# Side-chain changes in an antibody Fv modelled against NrdH-redoxin

The starting design was an antibody Fv that sat against NrdH-redoxin from Bacillota mainly through its CDR-H3 loop. All structures and binding outcomes described here came from a structure prediction model, and none was measured.

Target: MAHKVEVYVQPGCADCRQAEEFLRELGIPFESYDVTADPEAYDRLVNRYESRVTATVVIDGQVFRGFGRNREAIARALQD

Starting design: VH: QVQLVQSGAEVKKPGASVKLSCKASGFTSNAFAISWVRQAPGQGLEWMGEIDLEDGVTNYAQKFQGRVTITADTSTSTAYMELSSLRSEDTAVYYCARSPASISDPDTQSFSTELKSWGQGTLVTVSS VL: DIQMTQSPSSLSASVGDKVTITCHASQGISFLLAWYQQKPGKAPKPLIYAASSLFSGVPSRFSGGGSGADYTLTISSLQPEDFATYYCQQTLELPMTFGQGTKVEIK

Modelled complex:
């Protein structure tokens, strides 16, 4: 089952590294967007997803603000 | 569209407290934060703090730590700001404004972001 | 905390003039900068976010630019309704911090 997974990150973000590592260990393909280097990614994060938190994980359009606090919910979303 | 409607003007004596309200309407979820920004007569904008309506987490500017308390009632979509031990220097227009959801978590990072929607402002006058 | 410094603090201009206001951050903020317009007795009105993106309904004579720590707001042909005070804000981190403001007055 293929999911569309996006991770919104910035340099120095421990939660962001943890999110990416988790997805890599599970073999889940994802796009990673540095919101301090990509104005369009910043715009999506702030305006489309109504978030100002990194990491923010988006799975098939479902928004998880913060990875560690949502780890179990994210894992469940990926099992569908 | 989100609208923010603030409580009416207040006149207070030094040493009193004031509690202002900011009611949000026209939104589709509680995934946003409310900031309080004040402006003394003829002066610039000064951020006081914020509350996230999703998880209730607050952040305060260091200058106001210990004097300001920001709360929310999610059932009425209303944020409150209480400022204690008022002084004449606290005479200002107090604005509430909306930003995207924020989290206070040691591993995450939050942007300050722009303030998209502003309330009409509430004048608080502190005089003897 | 990131300190924001605007210049000039005030300026006088005529209708039709090109006006440029600068904003300096105490550290690099990438493109994470917003601009607001404020008229007396009114709440600030958002103009620009992400250094150069216009908010909906903002006239195209307003433009933003810059990078790193240094940013500009430009009004290409000043109109009577543009006489106001303008504020920048860094949008990178808390606490939210604003420039001191630039008052644009009629000459």
């Amino acid at each position: 089952m293929a999911h569309k997974v996006e991770v919104y990150v910035q340099p120095g973000c421990a939660d962001c590294r943890q999110a990416e590592e988790f997805l890599r260990e599970l073999g889940i393909p994802f796009e990673s967007y540095d919101v301090t280097a990509d104005p369009e990614a910043y715009d999506r994060l702030v305006n489309r997803y109504e978030s100002r938190v990194t990491a923010t994980v988006v799975i098939d359009g479902q928004v998880f603000r913060g990875f560690g606090r949502n780890r179990e919910a994210i894992a469940r979303a990926l099992q569908d | 569209q989100v609208q923010l409607v603030q409580s009416g003007a207040e006149v207070k004596k030094p040493g009193a407290s004031v509690k202002l309200s900011c009611k949000a309407s026209g939104f589709t979820s509680n995934a946003f934060a409310i900031s309080w920004v004040r402006q003394a007569p003829g002066q610039g904008l000064e951020w006081m703090g914020e509350i996230d309506l999703e998880d209730g987490v607050t952040n305060y500017a260091q200058k106001f730590q210990g004097r300001v308390t920001i709360t929310a009632d999610t059932s009425t979509s209303t944020a409150y700001m209480e400022l204690s031990s008022l002084r004449s220097e606290d005479t200002a227009v107090y604005y509430c404004a909306r930003s995207p959801a924020s989290i206070s978590d040691p591993d995450t990072q939050s942007f300050s972001t722009e303030l998209k929607s502003w309330g009409q402002g509430t004048l608080v006058t502190v005089s003897s | 905390d990131i300190q924001m410094t605007q210049s000039p603090s005030s300026l006088s201009a005529s209708v039709g003039d090109k006006v440029t206001i600068t904003c300096h951050a105490s550290q690099g903020i990438s493109f994470l900068l917003a601009w607001y317009q404020q008229k007396p007795g009114k709440a600030p009105k958002p103009l620009i976010y992400a250094a150069s993106s216009l908010f909906s309904g903002v006239p195209s004579r307003f433009s933003g630019g810059g990078s790193g720590a240094d940013y500009t707001l430009t009004i290409s042909s000043l109109q009577p309704e543009d006489f106001a005070t303008y504020y920048c804000q860094q949008t990178l981190e808390l606490p939210m911090t604003f420039g001191q403001g630039t008052k644009v007055e009629i000459k």

Residues are numbered sequentially along each chain, not by an antibody scheme, and binder residues are marked heavy or light.

Target R52, in a loop, formed a salt bridge with heavy E50 and was surrounded by CDR-H3 residues. Among them, heavy F111 also reached target Q10, V35, T36, Y42 and T54, while heavy D107 to Q109 lay near target C13, A14 and D15. The light chain covered target T36 to D43, where a loop ran into a helix.

## Variant 1

Heavy S99→G / heavy E114→V, both in CDR-H3, came out behind the starting design in the prediction. The serine had hydrogen-bonded to target R52 and the glutamate to target Y42. Neither replacement had a polar side chain or kept a steady contact, so either lost bond could explain the result.

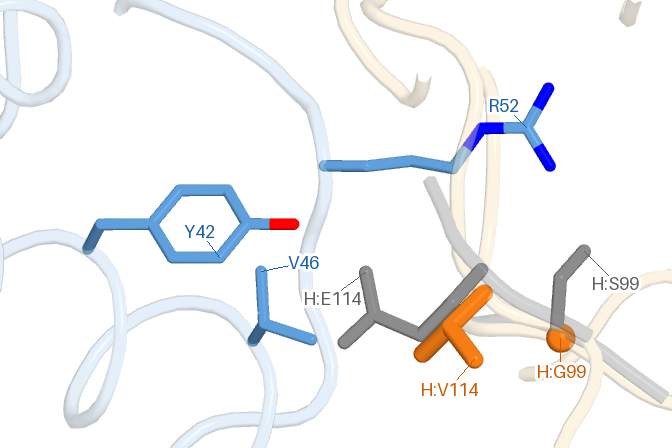
Heavy E114→V / heavy S99→G near target Y42, V46 and R52, with old side chains gray, new ones orange and target residues blue. Each close-up shows one of several predicted models, with close polar atoms joined by dashes; the description keeps to bonds found in a majority of the models.

## Variant 2

Heavy A101→Q / heavy D107→N finished about level with the starting design, which remained the running best. Heavy Q101 exchanged a backbone hydrogen bond with target R52 for contact with target R65. Heavy N107 lost touch with target A14 but kept the backbone bond to target D15, which does not require a charged side chain.

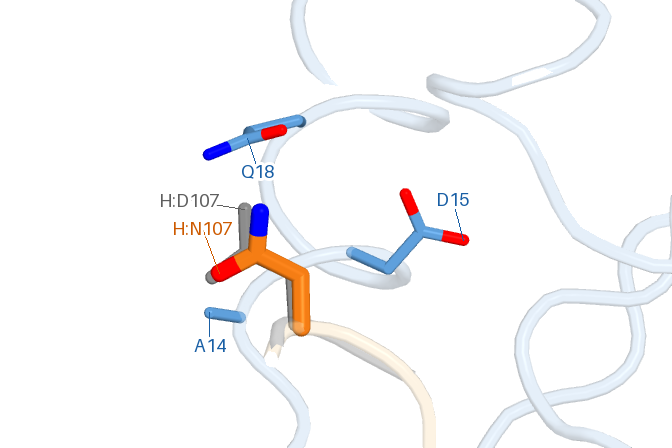
Heavy D107→N beside target A14, D15 and Q18.

## Variant 3

The calculation disfavored heavy P100→K / heavy S110→D. The lysine gained a salt bridge with target E50, while the aspartate, like the serine, only grazed target R52 and V53. Hydrogen bonds from heavy S102 to target R52 and from heavy Q109 to target Q10 disappeared. Removing the rigid proline may have unsettled CDR-H3 more than the new charge pair could repay.

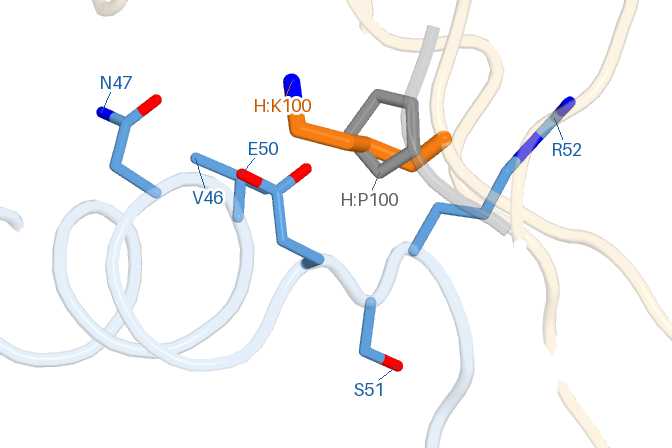
Heavy P100→K among target V46, N47, E50, S51 and R52.

## Variant 4

Heavy D55→N / heavy E114→L fell behind the running best. The CDR-H2 change removed a marginal contact with target R69, and the leucine brushed target Y42 without hydrogen-bonding to it. A new salt bridge from heavy D105 to target R69 apparently did not compensate. Together with variant 1, this suggested a preference for a polar group at heavy position 114.

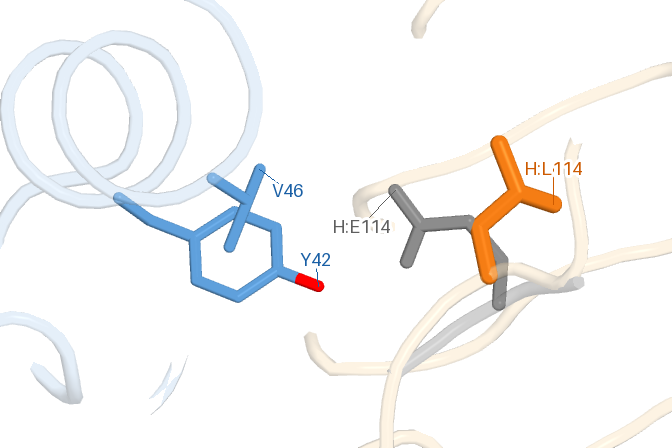
Heavy E114→L next to target Y42 and V46.

## Variant 5

Heavy S102→D / heavy F111→D was strongly disfavored. The serine had hydrogen-bonded to target R52, and the phenylalanine had filled a broad patch including target V35, Y42 and T54. The variant could not be placed reliably, leaving its contacts unknown. Putting a small, charged group in the ring's place was a plausible cause, although the changes were not separated.

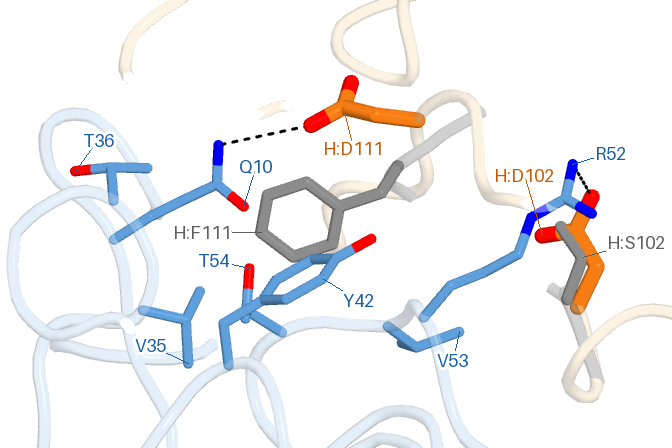
Heavy F111→D / heavy S102→D with target Q10, V35, Y42, R52 and T54.

## Variant 6

With heavy A31→K / light A50→L, the design came out behind. The CDR-H1 lysine brought a positive charge close to target R65, probably causing repulsion. The CDR-L2 leucine extended the alanine's contact with target Y42 to P39 and D43, but heavy F111 shifted from target Q10, V35 and T54 toward L45 and V46.

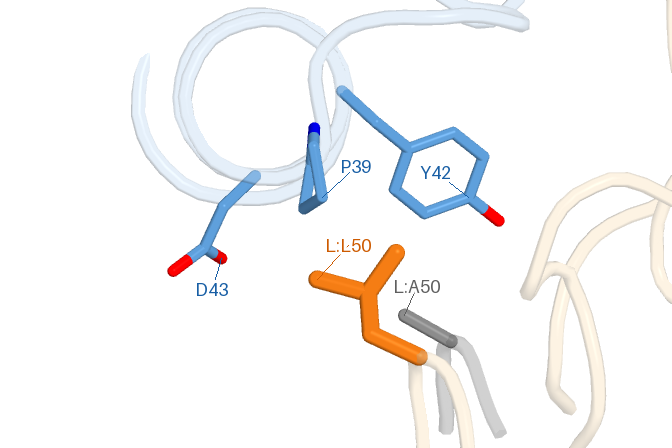
Light A50→L facing target P39, Y42 and D43.

## Variant 7

The prediction placed heavy I103→Y / light F31→Q behind the running best. The tyrosine still met target V53 and R69 but no longer R65. In CDR-L1, the phenylalanine had lain across target T36 to P39 and Y42, whereas glutamine found no lasting contact. Uncovering that surface was probably the greater cost.

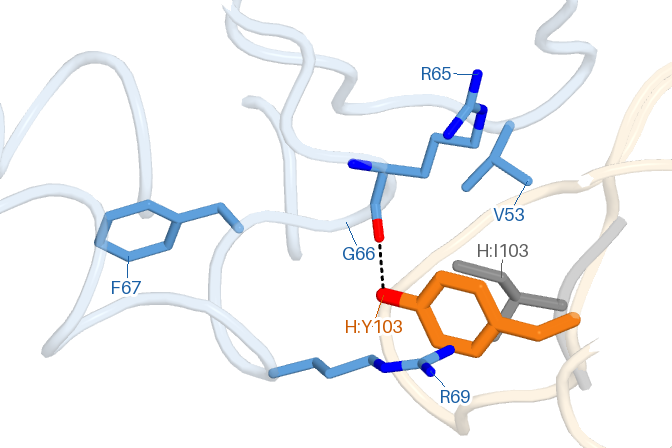
Heavy I103→Y near target V53, R65 and R69.

## Variant 8

Heavy A31→L / light F31→L was disfavored by the calculation. Heavy L31 stayed at the fringe of target E50 and R65, as alanine had, while light L31 held none of the ring's contacts. Hydrophobicity alone therefore seemed insufficient at light position 31, where a wide, flat side chain may fit better.

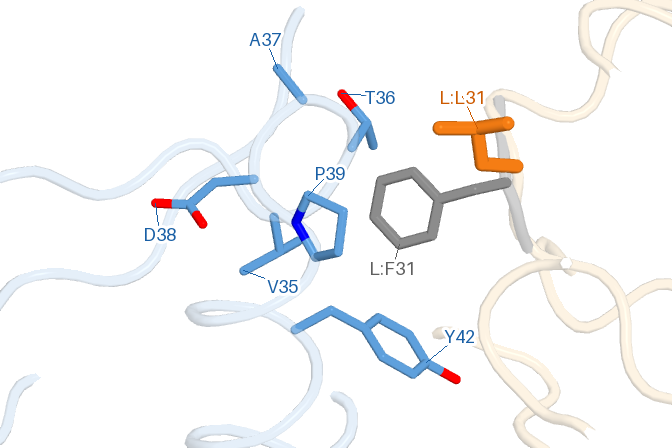
Light F31→L alongside target V35 to P39 and Y42.

## Variant 9

Heavy S99→R / heavy D105→G came out far behind. The arginine pressed against target R52, replacing a hydrogen bond with an encounter between positive charges. The glycine gave up only a faint contact with target R69, though it may also have loosened CDR-H3. Repulsion and crowding at target R52 offered the simpler explanation.

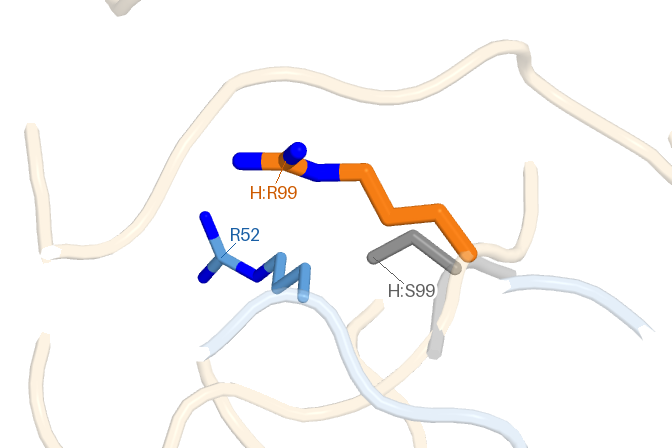
Heavy S99→R beside target R52.

## Variant 10

Heavy R98→H / light F31→V trailed the running best in the prediction. Histidine, shorter and mostly uncharged, did not keep the arginine's salt bridge with target E50, and heavy S99 lost its hydrogen bond to target R52. The valine merely skimmed target T36. Both changes removed interactions, so either could have contributed.

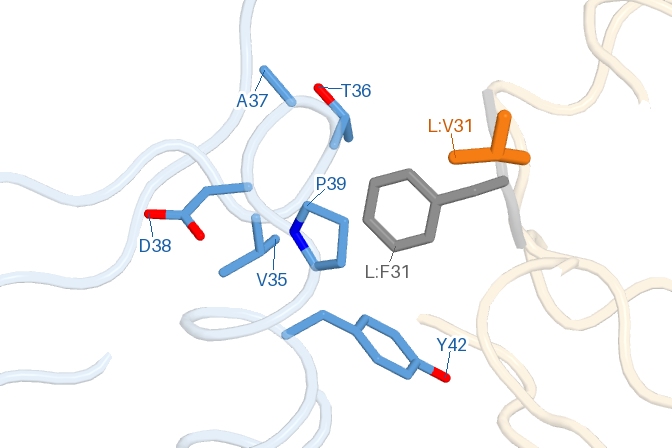
Light F31→V with target V35 to P39 and Y42.

## Variant 11

Heavy S102→Y / heavy D107→N was favored by the calculation and became the running best. The tyrosine rested against target R52 without the serine's hydrogen bond; aromatic rings often pair well with arginine's flat, charged group. The asparagine preserved the contacts with target A14 and D15 while removing a negative charge beside the latter. Because it had brought no gain in variant 2, the tyrosine was the likelier contributor, although neither was tested alone.

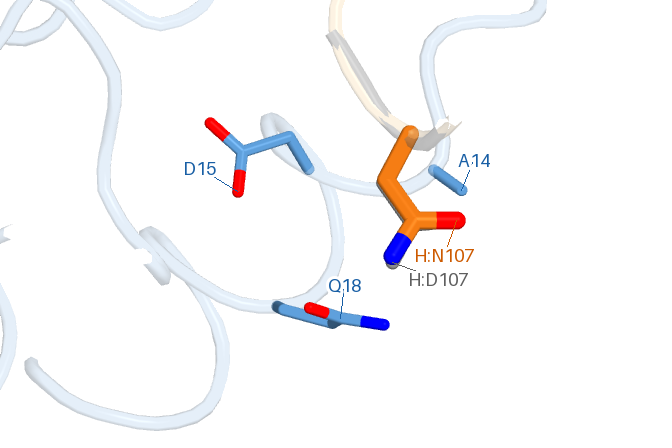
Heavy D107→N near target A14, D15 and Q18.

## Variant 12

Heavy A101→E / light S30→Q came out behind the new running best. In that design, heavy A101 made backbone hydrogen bonds with target E50 and R52, light S30 touched target T36, and heavy D55 formed a salt bridge with target R69. The glutamate lost the bond to target E50, the glutamine scarcely reached target T36, and the salt bridge broke. Heavy F111 also withdrew from target Y42 and L45, suggesting a wider disturbance.

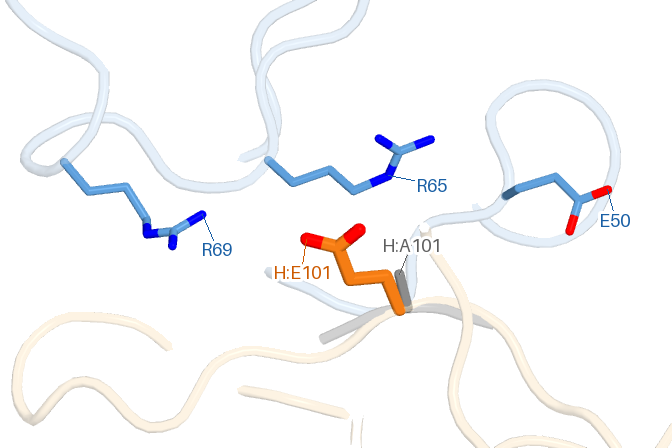
Heavy A101→E among target E50, R65 and R69.

## Variant 13

The calculation strongly disfavored heavy E50→R / heavy D55→E, both in CDR-H2. Heavy E55 retained the salt bridge with target R69, whereas heavy R50 put a positive charge against target R52 in place of an attracting negative one. This reversal probably dominated, echoing variant 9.

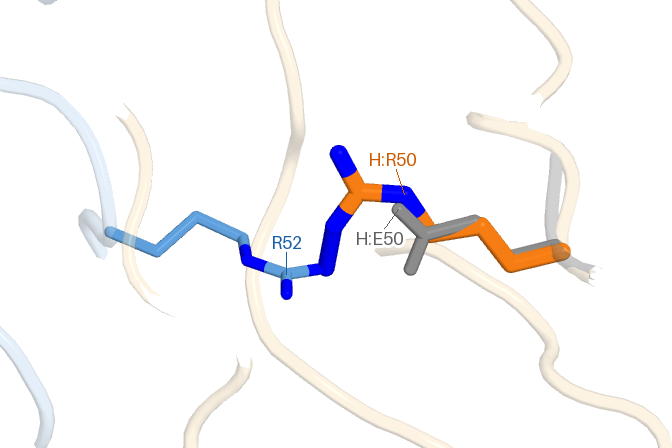
Heavy E50→R next to target R52.

## Variant 14

Heavy A101→N / light F31→D finished far behind the running best. The asparagine hydrogen-bonded to target R65 but gave up the backbone bonds with target E50 and R52. The aspartate left the surface around target P39 without a steady partner, perhaps partly because target D38, E40 and D43 made that region acidic. Heavy D55 again lost its salt bridge.

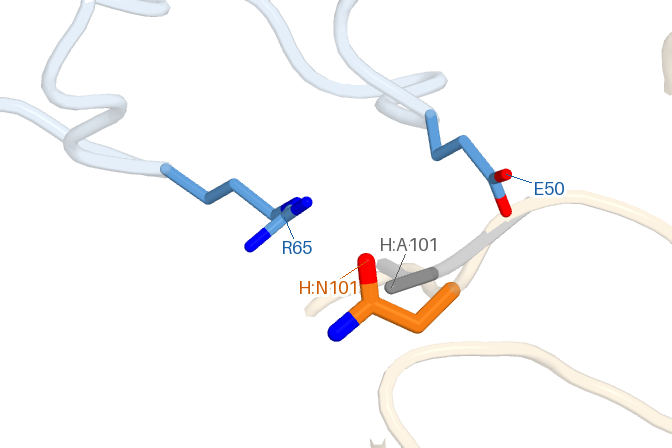
Heavy A101→N with target E50 and R65.

## Variant 15

Heavy A101→S / light S30→Q was disfavored. Heavy S101 kept the backbone bond with target R52 but lost its contacts with target E50 and R65. As in variant 12, the glutamine hardly met target T36 and heavy D55 parted from target R69. Since both variants shared the light-chain change, neither established that alanine was needed at heavy position 101.

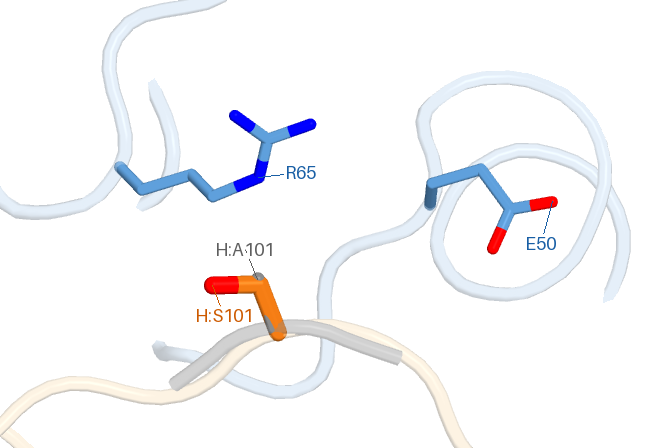
Heavy A101→S near target E50 and R65.

## Variant 16

Heavy Q109→I / light S53→K came out ahead in the prediction, and both changes were carried forward. The isoleucine shed hydrogen bonds to target Q10 and G12, yet still nestled against target Q10 and C13 and kept its backbone bond with target T54. In CDR-L2, where serine had made no stable contact, lysine lay along target P39 and D43 and formed a salt bridge with target E40. That charge match with the acidic helix plausibly helped, though the isoleucine may have contributed too.

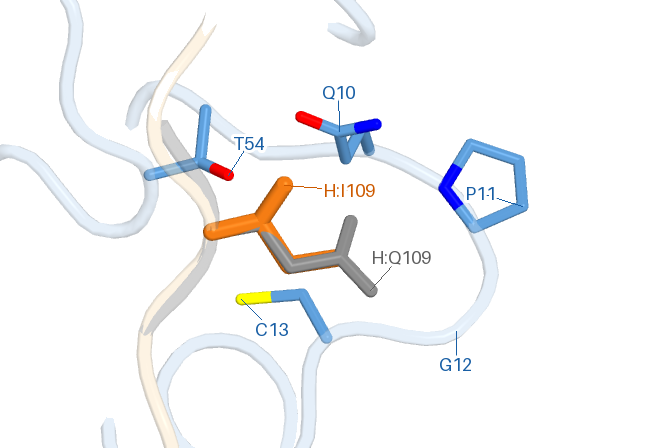
Heavy Q109→I beside target Q10 to C13 and T54.

## Variant 17

The calculation favored heavy A33→G / heavy S110→N, which became the running best. The CDR-H1 glycine dropped a slight contact with target R52, and the asparagine remained as peripheral to target R52 and V53 as the serine had been. Elsewhere, heavy F111 reached target V53, light S30 exchanged packing against target T36 for a hydrogen bond to its backbone, and heavy K116 lost a bond to the backbone of target V46. Contacts at the changed positions did not explain the gain.

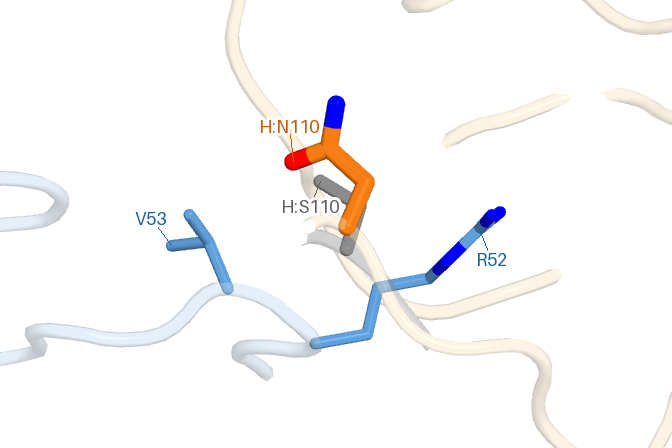
Heavy S110→N alongside target R52 and V53.

## The final design

Variant 17 was the overall best, coming out far ahead of the starting design with a confidently predicted interface. It carried heavy A33→G / heavy S102→Y / heavy D107→N / heavy Q109→I / heavy S110→N / light S53→K.

Final design: VH: QVQLVQSGAEVKKPGASVKLSCKASGFTSNAFGISWVRQAPGQGLEWMGEIDLEDGVTNYAQKFQGRVTITADTSTSTAYMELSSLRSEDTAVYYCARSPAYISDPNTINFSTELKSWGQGTLVTVSS VL: DIQMTQSPSSLSASVGDKVTITCHASQGISFLLAWYQQKPGKAPKPLIYAASKLFSGVPSRFSGGGSGADYTLTISSLQPEDFATYYCQQTLELPMTFGQGTKVEIK

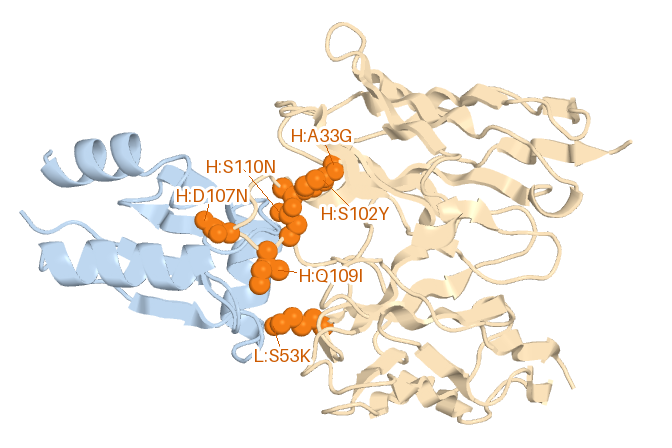
The final complex, with the target pale blue, the binder pale orange and side chains that differ from the start as orange spheres.

## What the predictions favored

Because changes came in pairs, preferences at single positions remained inferences. The predictions favored enclosing target R52 with an acid at heavy position 50, a small hydrogen-bonding side chain at heavy 99, proline at heavy 100, and aromatic rings at heavy 102 and 111. Near target C13 and D15, they favored neutral residues at heavy 107 and 109 that preserved the backbone hydrogen bonds.

Along the target's acidic helix and its flanking loops, the favored arrangement had phenylalanine at light position 31, lysine at light 53 facing target E40, glutamate at heavy 114 bonding to target Y42, and arginine at heavy 98 paired with target E50.

The changes to avoid, by these calculations, were positive charges close to target R52 or R65, acids in place of heavy F111 or light F31, other nonaromatic replacements for light F31, and aliphatic replacements for heavy E114.